# Designing a minibinder against an SprT-like domain-containing protein from Bacillales

Target sequence: MTNGNLTLDELYAAANEMCRKHWGVDYTGTIRLTNAKWKVRDAAFVATVDSDRLREIRMSRVVNAKLTRDEVLANLLHELVHWRLCTLGLPFDDGSPEFVRECLRVGAPFSGTRKAQIAAKLYGGVAK

Starting binder: SFEGYEEHFRLVAQLSDRERPDLRVLRDLEAGEPEEDETYLIVGILTDDGVDERFVVPEEIPDLDDARELAAEIFRDVLRRQ

Folding the sequences together gives this model.
Amino acid sequence: MTNGNLTLDELYAAANEMCRKHWGVDYTGTIRLTNAKWKVRDAAFVATVDSDRLREIRMSRVVNAKLTRDEVLANLLHELVHWRLCTLGLPFDDGSPEFVRECLRVGAPFSGTRKAQIAAKLYGGVAK
Amino acid sequence: SFEGYEEHFRLVAQLSDRERPDLRVLRDLEAGEPEEDETYLIVGILTDDGVDERFVVPEEIPDLDDARELAAEIFRDVLRRQ
């Protein structure tokens, strides 16, 4: 039985808890919970480049219903790393060394794509 | 800036209308062999009160159908605002 069907209020609470734990801040973006039927995608972050007008984590009720609570929280943490680096004005895409290193530091999963896995090997071992 | 994106990407889909900016799905040309290592990015322009603003999904998306679905969701939810 899966238990990944967190409500929007629960997702905001978890986001703030994780942001306070890892960075000492509240989550100041938004979370949108949709009915998307992604095959592989578990969540997404959307950001305006030149302002903070859009800082949105997107998740899907349909996808999350098939996941455990721990899997949904791991996916959320991954998107929070995007958000954190973005708000600090740092490179924040899946393939950037900043993103991979921060994911490793906080224990967030990072992309399983070949490009991201190569980045993890190149940048993940030297950050310490 | 989108400068690095355009250098290494190929346009595979675009969503737009007369009053809304482009939202583009791009194939990452450096991701590896298409049949095993395909990956996609979503970029676009948001227009509000006559001000154009670039936006990005900083995720490497390993499935074209997921990229198209996510792009359609963003176009509907963010760009239409209805």

All structures and binding effects here are computed estimates, not measurements.

## 1. Variant P21F/F55M

Suppose the starting binder, our first reference, carries P21F/F55M. Does it become a poorer binder?

Prediction: No, a better one. In binder strand 4, Phe55 rests against the target's Val46 and Thr48, whereas Met55 touches Val46 and Leu54. Flexible methionine may fit this hydrophobic patch better. Position 21, in strand 2, makes no lasting target contact either way, but neither substitution is tested alone, so the credit cannot be assigned. This variant becomes the reference.

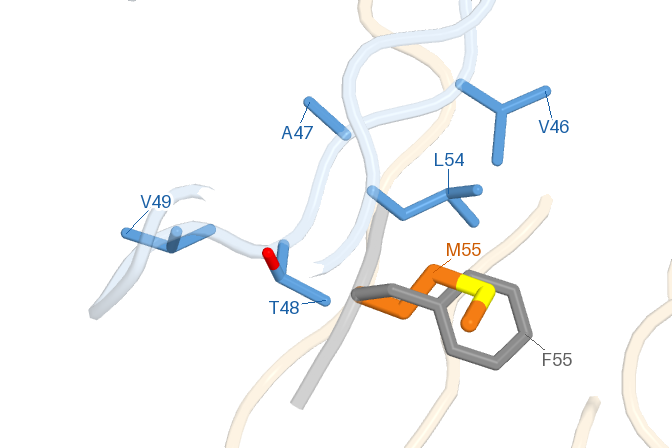
F55M near target Val46, Thr48 and Leu54, with the old side chain gray, the new one orange and target residues blue. In every panel, a dashed line is a polar contact in that particular model; the text follows the consensus of the predictions, so the two can differ.

## 2. Variant D66Y/E69N

What is the expected effect of D66Y/E69N on binding?

Prediction: Essentially none. In binder helix 1, Asp66 hydrogen-bonds to the target backbone at Lys39, Val40 and Arg41, while Tyr66 keeps only contact with Trp38. Asn69 gives up Glu69's bond to the target's Lys37 backbone and just grazes Trp38. The contacts do not explain why these losses are tolerated. The reference stays.

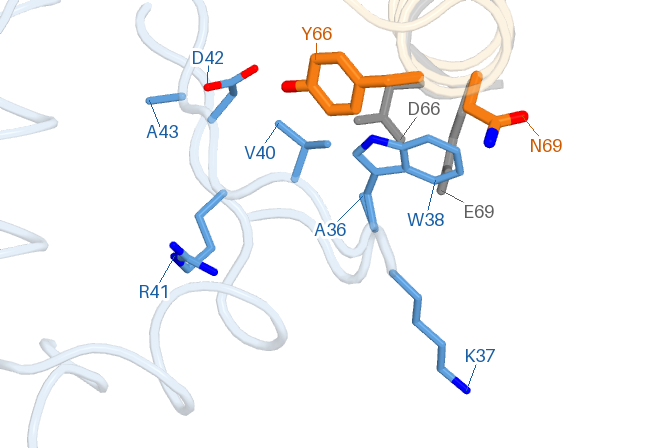
D66Y/E69N near target Lys37, Trp38, Val40 and Arg41.

## 3. Variant D28S/A31K

Does the D28S/A31K variant bind more tightly than the reference?

Prediction: No, about as tightly. Serine removes the salt bridge from Asp28, in binder strand 2, to the target's Lys115. Loop position 31 has no persistent target contact as alanine or lysine. The bridge appears dispensable in this combination, and neither substitution is kept.

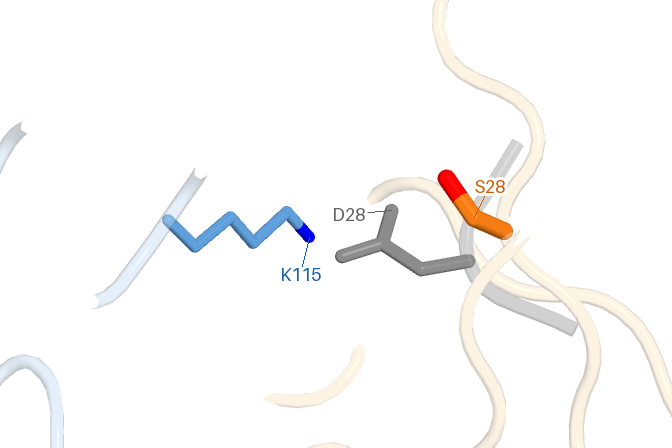
D28S near target Lys115.

## 4. Variant E59D

Does E59D leave the binder binding better or worse than the reference?

Prediction: Better. In the binder loop after strand 4, Asp59 retains Glu59's salt bridge to the target's Arg41 and hydrogen bond to the Phe45 backbone, and adds hydrogen bonds to His78 and His82. The shorter side chain probably positions its carboxylate better, despite the nearby acidic target residues Glu79 and Asp94. Elsewhere, binder Asp48 gains a salt bridge to target Arg53. The reference is now P21F/F55M/E59D.

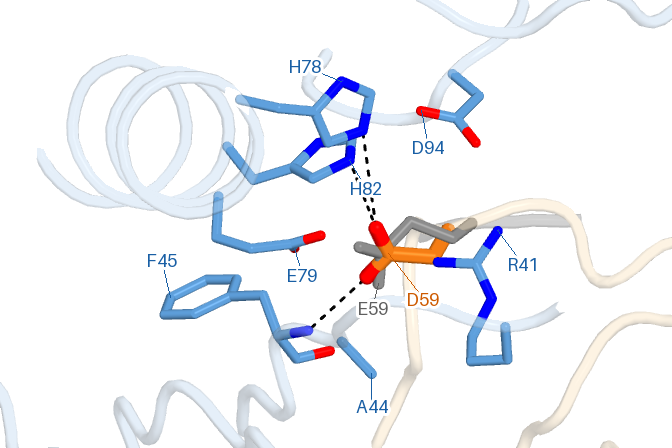
E59D among target Arg41, Phe45, His78, Glu79, His82 and Asp94.

## 5. Variant L46Y/D66E

Suppose L46Y/D66E is present. Is the binder poorer for it?

Prediction: Yes, poorer. Leu46, in binder strand 3, lies against the target's Arg53, which Tyr46 hardly reaches. Glu66 preserves Asp66's backbone hydrogen bonds, but the binder's Asp48, Asp59 and Asp63 lose their salt bridges to target Arg53, Arg41 and Lys39, respectively. Either substitution could be responsible, and both are dropped.

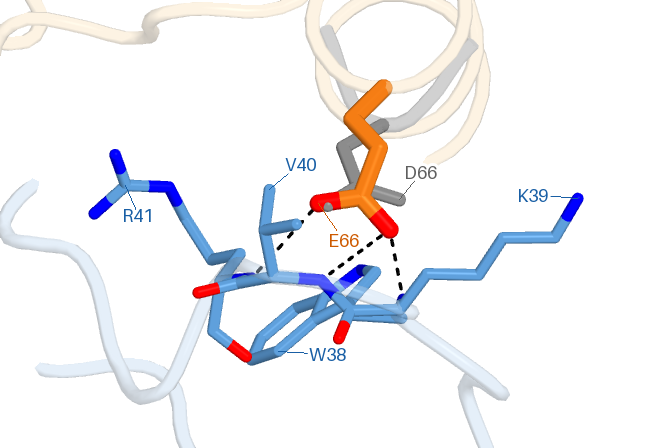
D66E beside target Trp38, Lys39, Val40 and Arg41.

## 6. Variant R54F

How is R54F expected to affect binding?

Prediction: It greatly diminishes binding. Arg54, in binder strand 4, pairs backbone to backbone with the target's Val49 and forms a salt bridge with Asp50. With Phe54, the binder cannot be placed reliably, so its new contacts are unknown. Losing the positive charge beside Asp50 may undermine the strand pairing. Arg54 stays.

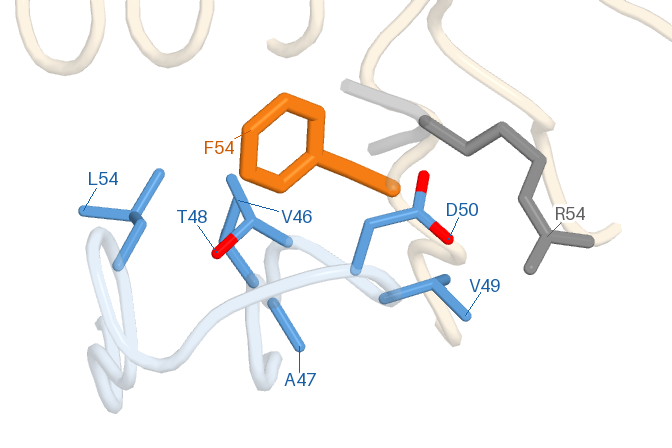
R54F, laid onto the earlier design's pose, near target Val49 and Asp50.

## 7. Variant A31M

Is binding tighter with A31M than with the reference?

Prediction: No, it is weaker. The binder's loop residue Ala31 only brushes the target's Arg114, while Met31 settles against Arg114 and Lys115. However, binder Leu46 and Asp48 lose their hold on target Arg53. The added bulk may shift the binder, gaining contact in one place at a cost in another. Ala31 stays.

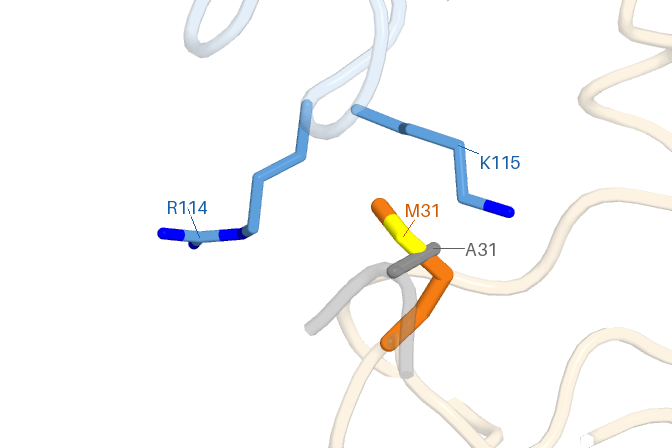
A31M beside target Arg114 and Lys115.

## 8. Variant E69F

Is binding better or worse with E69F?

Prediction: Neither; it looks about equal. Phe69, in binder helix 1, trades Glu69's hydrogen bond to the target's Lys37 backbone for contact with Ala36, and still touches Trp38. Nonpolar contact may offset the lost bond. The reference is unchanged.

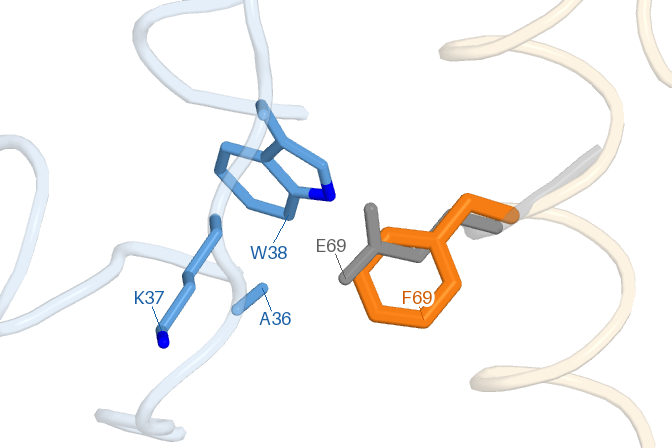
E69F near target Ala36, Lys37 and Trp38.

## 9. Variant E69L

Suppose the binder carries E69L. Does binding suffer?

Prediction: No, it is about as good as before. Leu69 also forfeits the bond to the target's Lys37 while staying against Trp38. As with Phe69, the salt bridge from binder Glu73 to target Arg58 disappears. Neither polar contact seems essential, but there is no gain, so Glu69 stays.

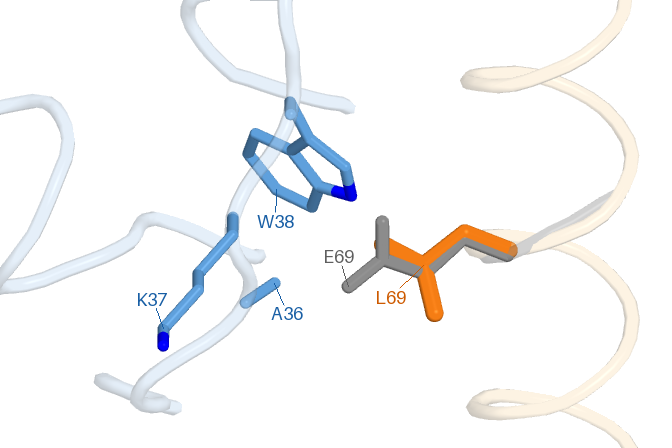
E69L near target Ala36, Lys37 and Trp38.

## 10. Variant E60D

What effect should we expect from E60D?

Prediction: No appreciable change. In the binder loop, Asp60 keeps Glu60's backbone hydrogen bonds to the target's Arg41 and Asp94 and its hydrogen bond to Thr113. It loses the bond to Ser111, which apparently matters little. Glu60 is retained.

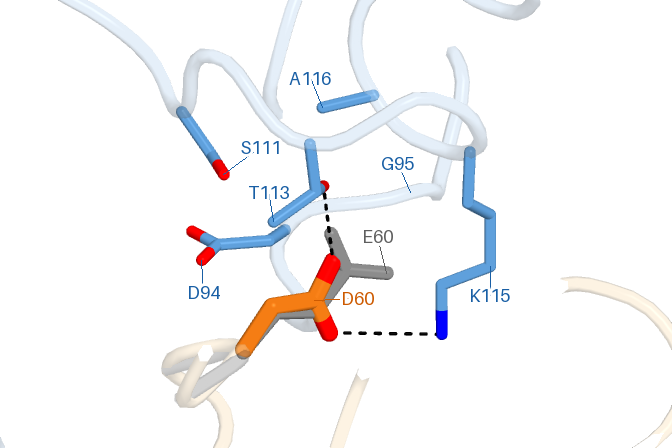
E60D near target Asp94, Ser111 and Thr113.

## 11. Variant D63F

Does D63F give tighter binding than the reference?

Prediction: No, far weaker binding. Asp63, in the binder loop leading into helix 1, forms a salt bridge with the target's Lys39. The Phe63 variant yields no trustworthy arrangement of the complex. A bulky, uncharged ring probably suits this polar spot poorly, though no new contacts are available to show it. Asp63 stays.

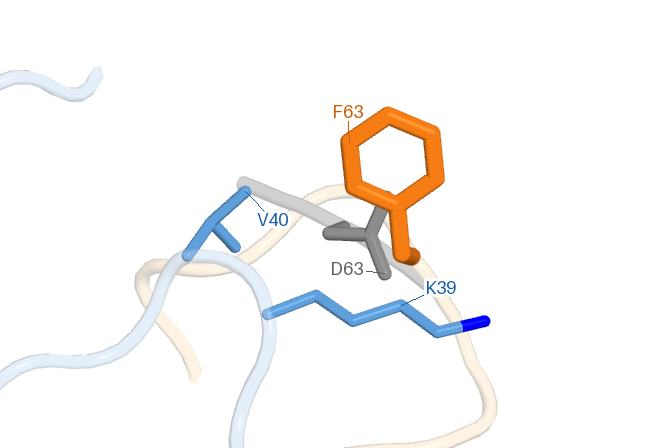
D63F near target Lys39 and Val40.

## 12. Variant E60A/L70F

Does E60A/L70F leave the binder with a stronger or weaker hold on the target than the reference has?

Prediction: A weaker one. Ala60 loses Glu60's hydrogen bonds to the target's Ser111, Thr113 and Arg41. In binder helix 1, Phe70 keeps Leu70's contact with target Ala44 and adds Trp38, while the Leu46 and Asp48 contacts with target Arg53 vanish. Lost polar bonds or added bulk could be the cause. Neither substitution is kept.

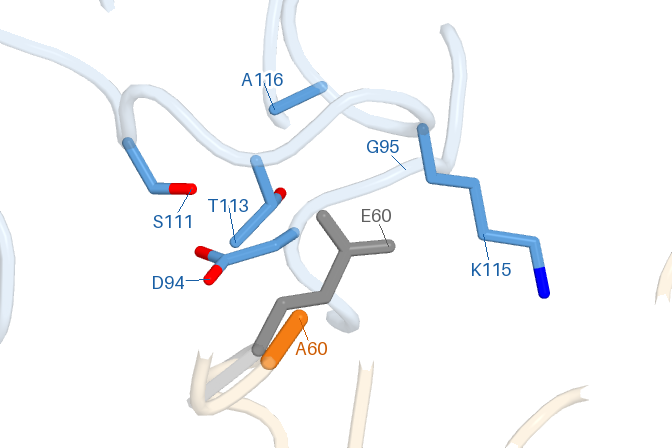
E60A near target Asp94, Ser111 and Thr113.

## 13. Variant D52W/E69D

If D52W/E69D is introduced, is the result a poorer binder?

Prediction: Yes, a much poorer one. Position 52, in binder strand 4, only skims the target's Asp50 as either residue. Asp69 loses the bond to the target's Lys37 and most contact with Trp38. Asn69 shows similar losses in a tolerated variant, which casts suspicion on Trp52 without isolating it. More distant contacts with target Arg53 and Lys115 also go. The reference stands.

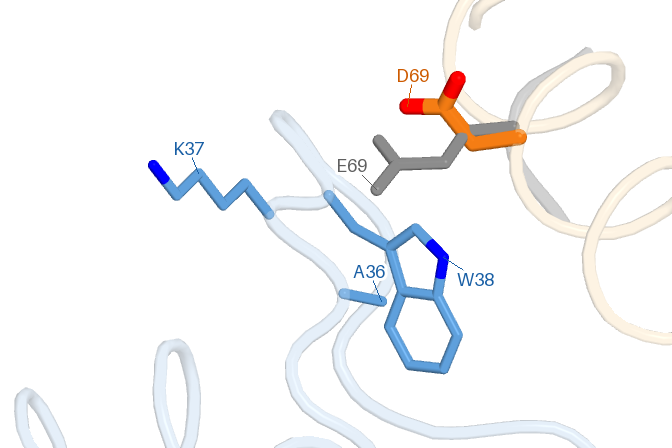
E69D near target Ala36, Lys37 and Trp38.

## 14. Variant D28A

What is D28A expected to do to binding?

Prediction: It diminishes binding sharply. Ala28 loses the salt bridge to the target's Lys115, and binder Arg54 and Glu60 lose hydrogen bonds to target Asp50 and Thr113. Yet D28S/A31K removes the same bridge harmlessly in an earlier reference, so the bridge alone does not explain this result. A small polar side chain may help hold the binder's local shape. Asp28 stays.

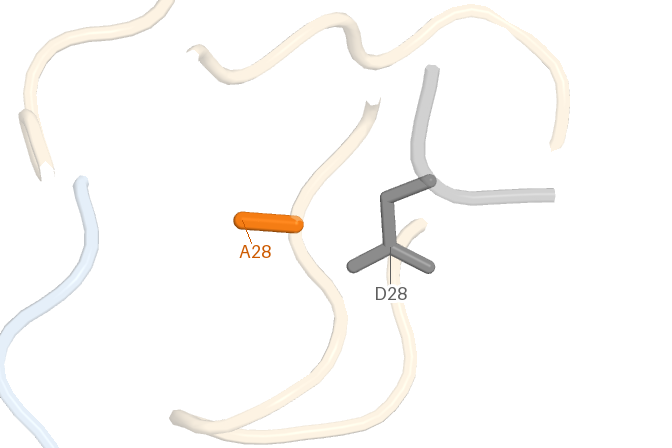
D28A, with the old binder laid onto the new pose and no target residue close enough to draw.

## 15. Variant E73K/I74F

Does the E73K/I74F variant hold the target more tightly than the reference?

Prediction: No, far less tightly. In binder helix 1, Lys73 replaces Glu73's salt bridge to the target's Arg58 with a like charge that scarcely touches it. Ile74 contacts target Val46 and Arg58, whereas Phe74 contacts Val46 and Leu54, and binder Met55 loses Val46. Charge repulsion and crowding are both plausible. Both substitutions are dropped.

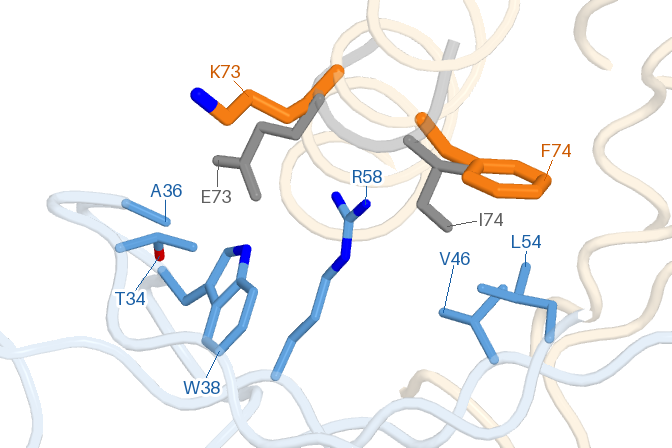
E73K/I74F near target Val46, Leu54 and Arg58.

## 16. Variant D63E/E73I

Is the binder better or worse off with D63E/E73I?

Prediction: Worse. Glu63 keeps the negative charge but loses Asp63's salt bridge to the target's Lys39, merely brushing Val40. Ile73 exchanges the bridge to target Arg58 for contact with Thr34 and Ala36. That bridge is lost harmlessly in the E69F and E69L variants, so side-chain length at 63 may matter, though this pair cannot show it. The reference stays.

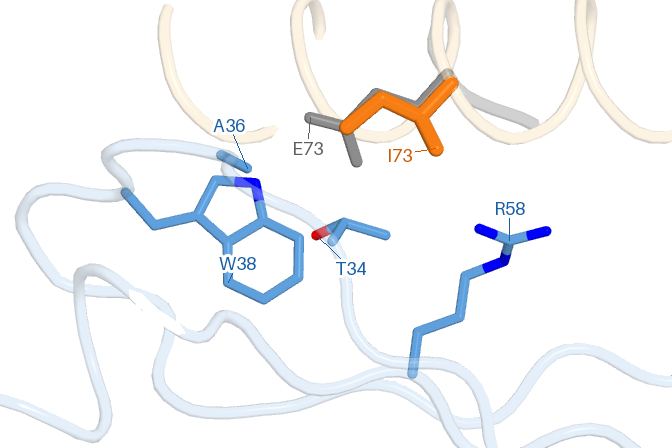
E73I near target Thr34, Ala36 and Arg58.

## 17. Variant D59L

Suppose D59L is present. Does the binder become poorer?

Prediction: Yes, far poorer. Leu59 touches the target's Arg41 and Asp94 but cannot form Asp59's salt bridge to Arg41 or its hydrogen bonds to Phe45, His78 and His82. Binder Pro58 also loses its backbone bond to target Asp94. This polar pocket appears to need a carboxylate, so Asp59 stays.

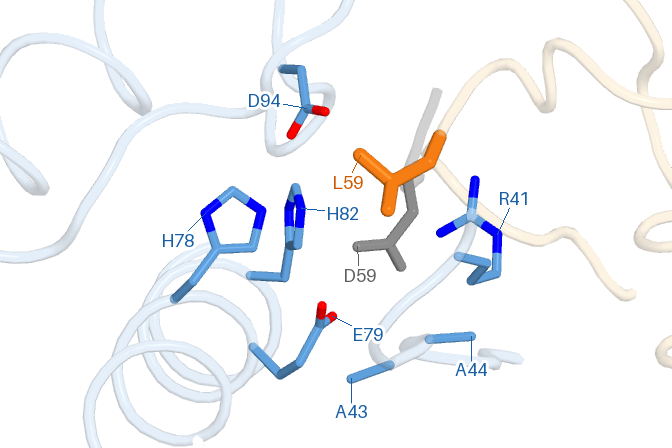
D59L among target Arg41, His78, Glu79, His82 and Asp94.

## What this target wants from a binder

The best design is P21F/F55M/E59D, predicted to bind far better than the starting binder, with a confidently modelled interface.

Final binder: SFEGYEEHFRLVAQLSDRERFDLRVLRDLEAGEPEEDETYLIVGILTDDGVDERMVVPDEIPDLDDARELAAEIFRDVLRRQ

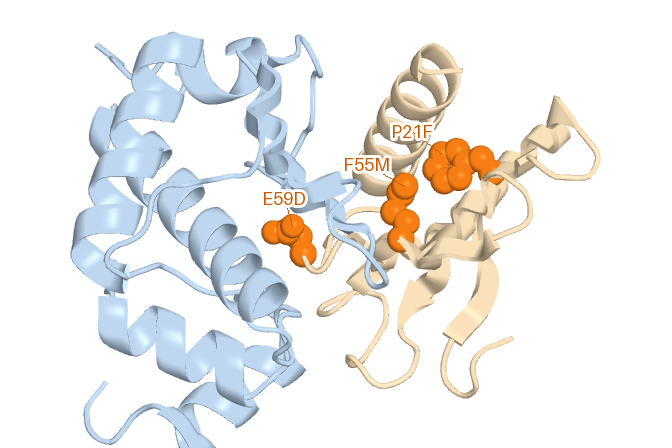
The final complex, with the target pale blue, the binder pale orange and side chains that differ from the start as orange spheres.

The predictions favor a binder strand whose Arg54 and Val56 pair with the target backbone at Val49 and Ala47. Arg54 also supplies a positive charge for target Asp50, and Met55 and Ile74 cover the hydrophobic surface around target Val46. The clearest preference is at binder position 59, facing target Arg41, His78 and His82: aspartate does better than glutamate and far better than leucine.

The predictions also favor keeping binder Asp63 by target Lys39, an acidic residue at 60, and Asp28, although its role is unclear. Binder Leu46 and Asp48 are worth preserving, since many variants predicted to be weaker lose contact between these residues and target Arg53. Position 69 accepts phenylalanine or leucine without benefit.

The substitutions to avoid are phenylalanine at 54 or 63, leucine at 59, alanine at 28 and methionine at 31. Added bulk at 46, 52, 70 or 74 and a positive charge at 73 are suspect too, but are seen only in combinations. Overall, the predictions favor well-placed charged groups around a snug hydrophobic patch over larger side chains that simply touch more of the target.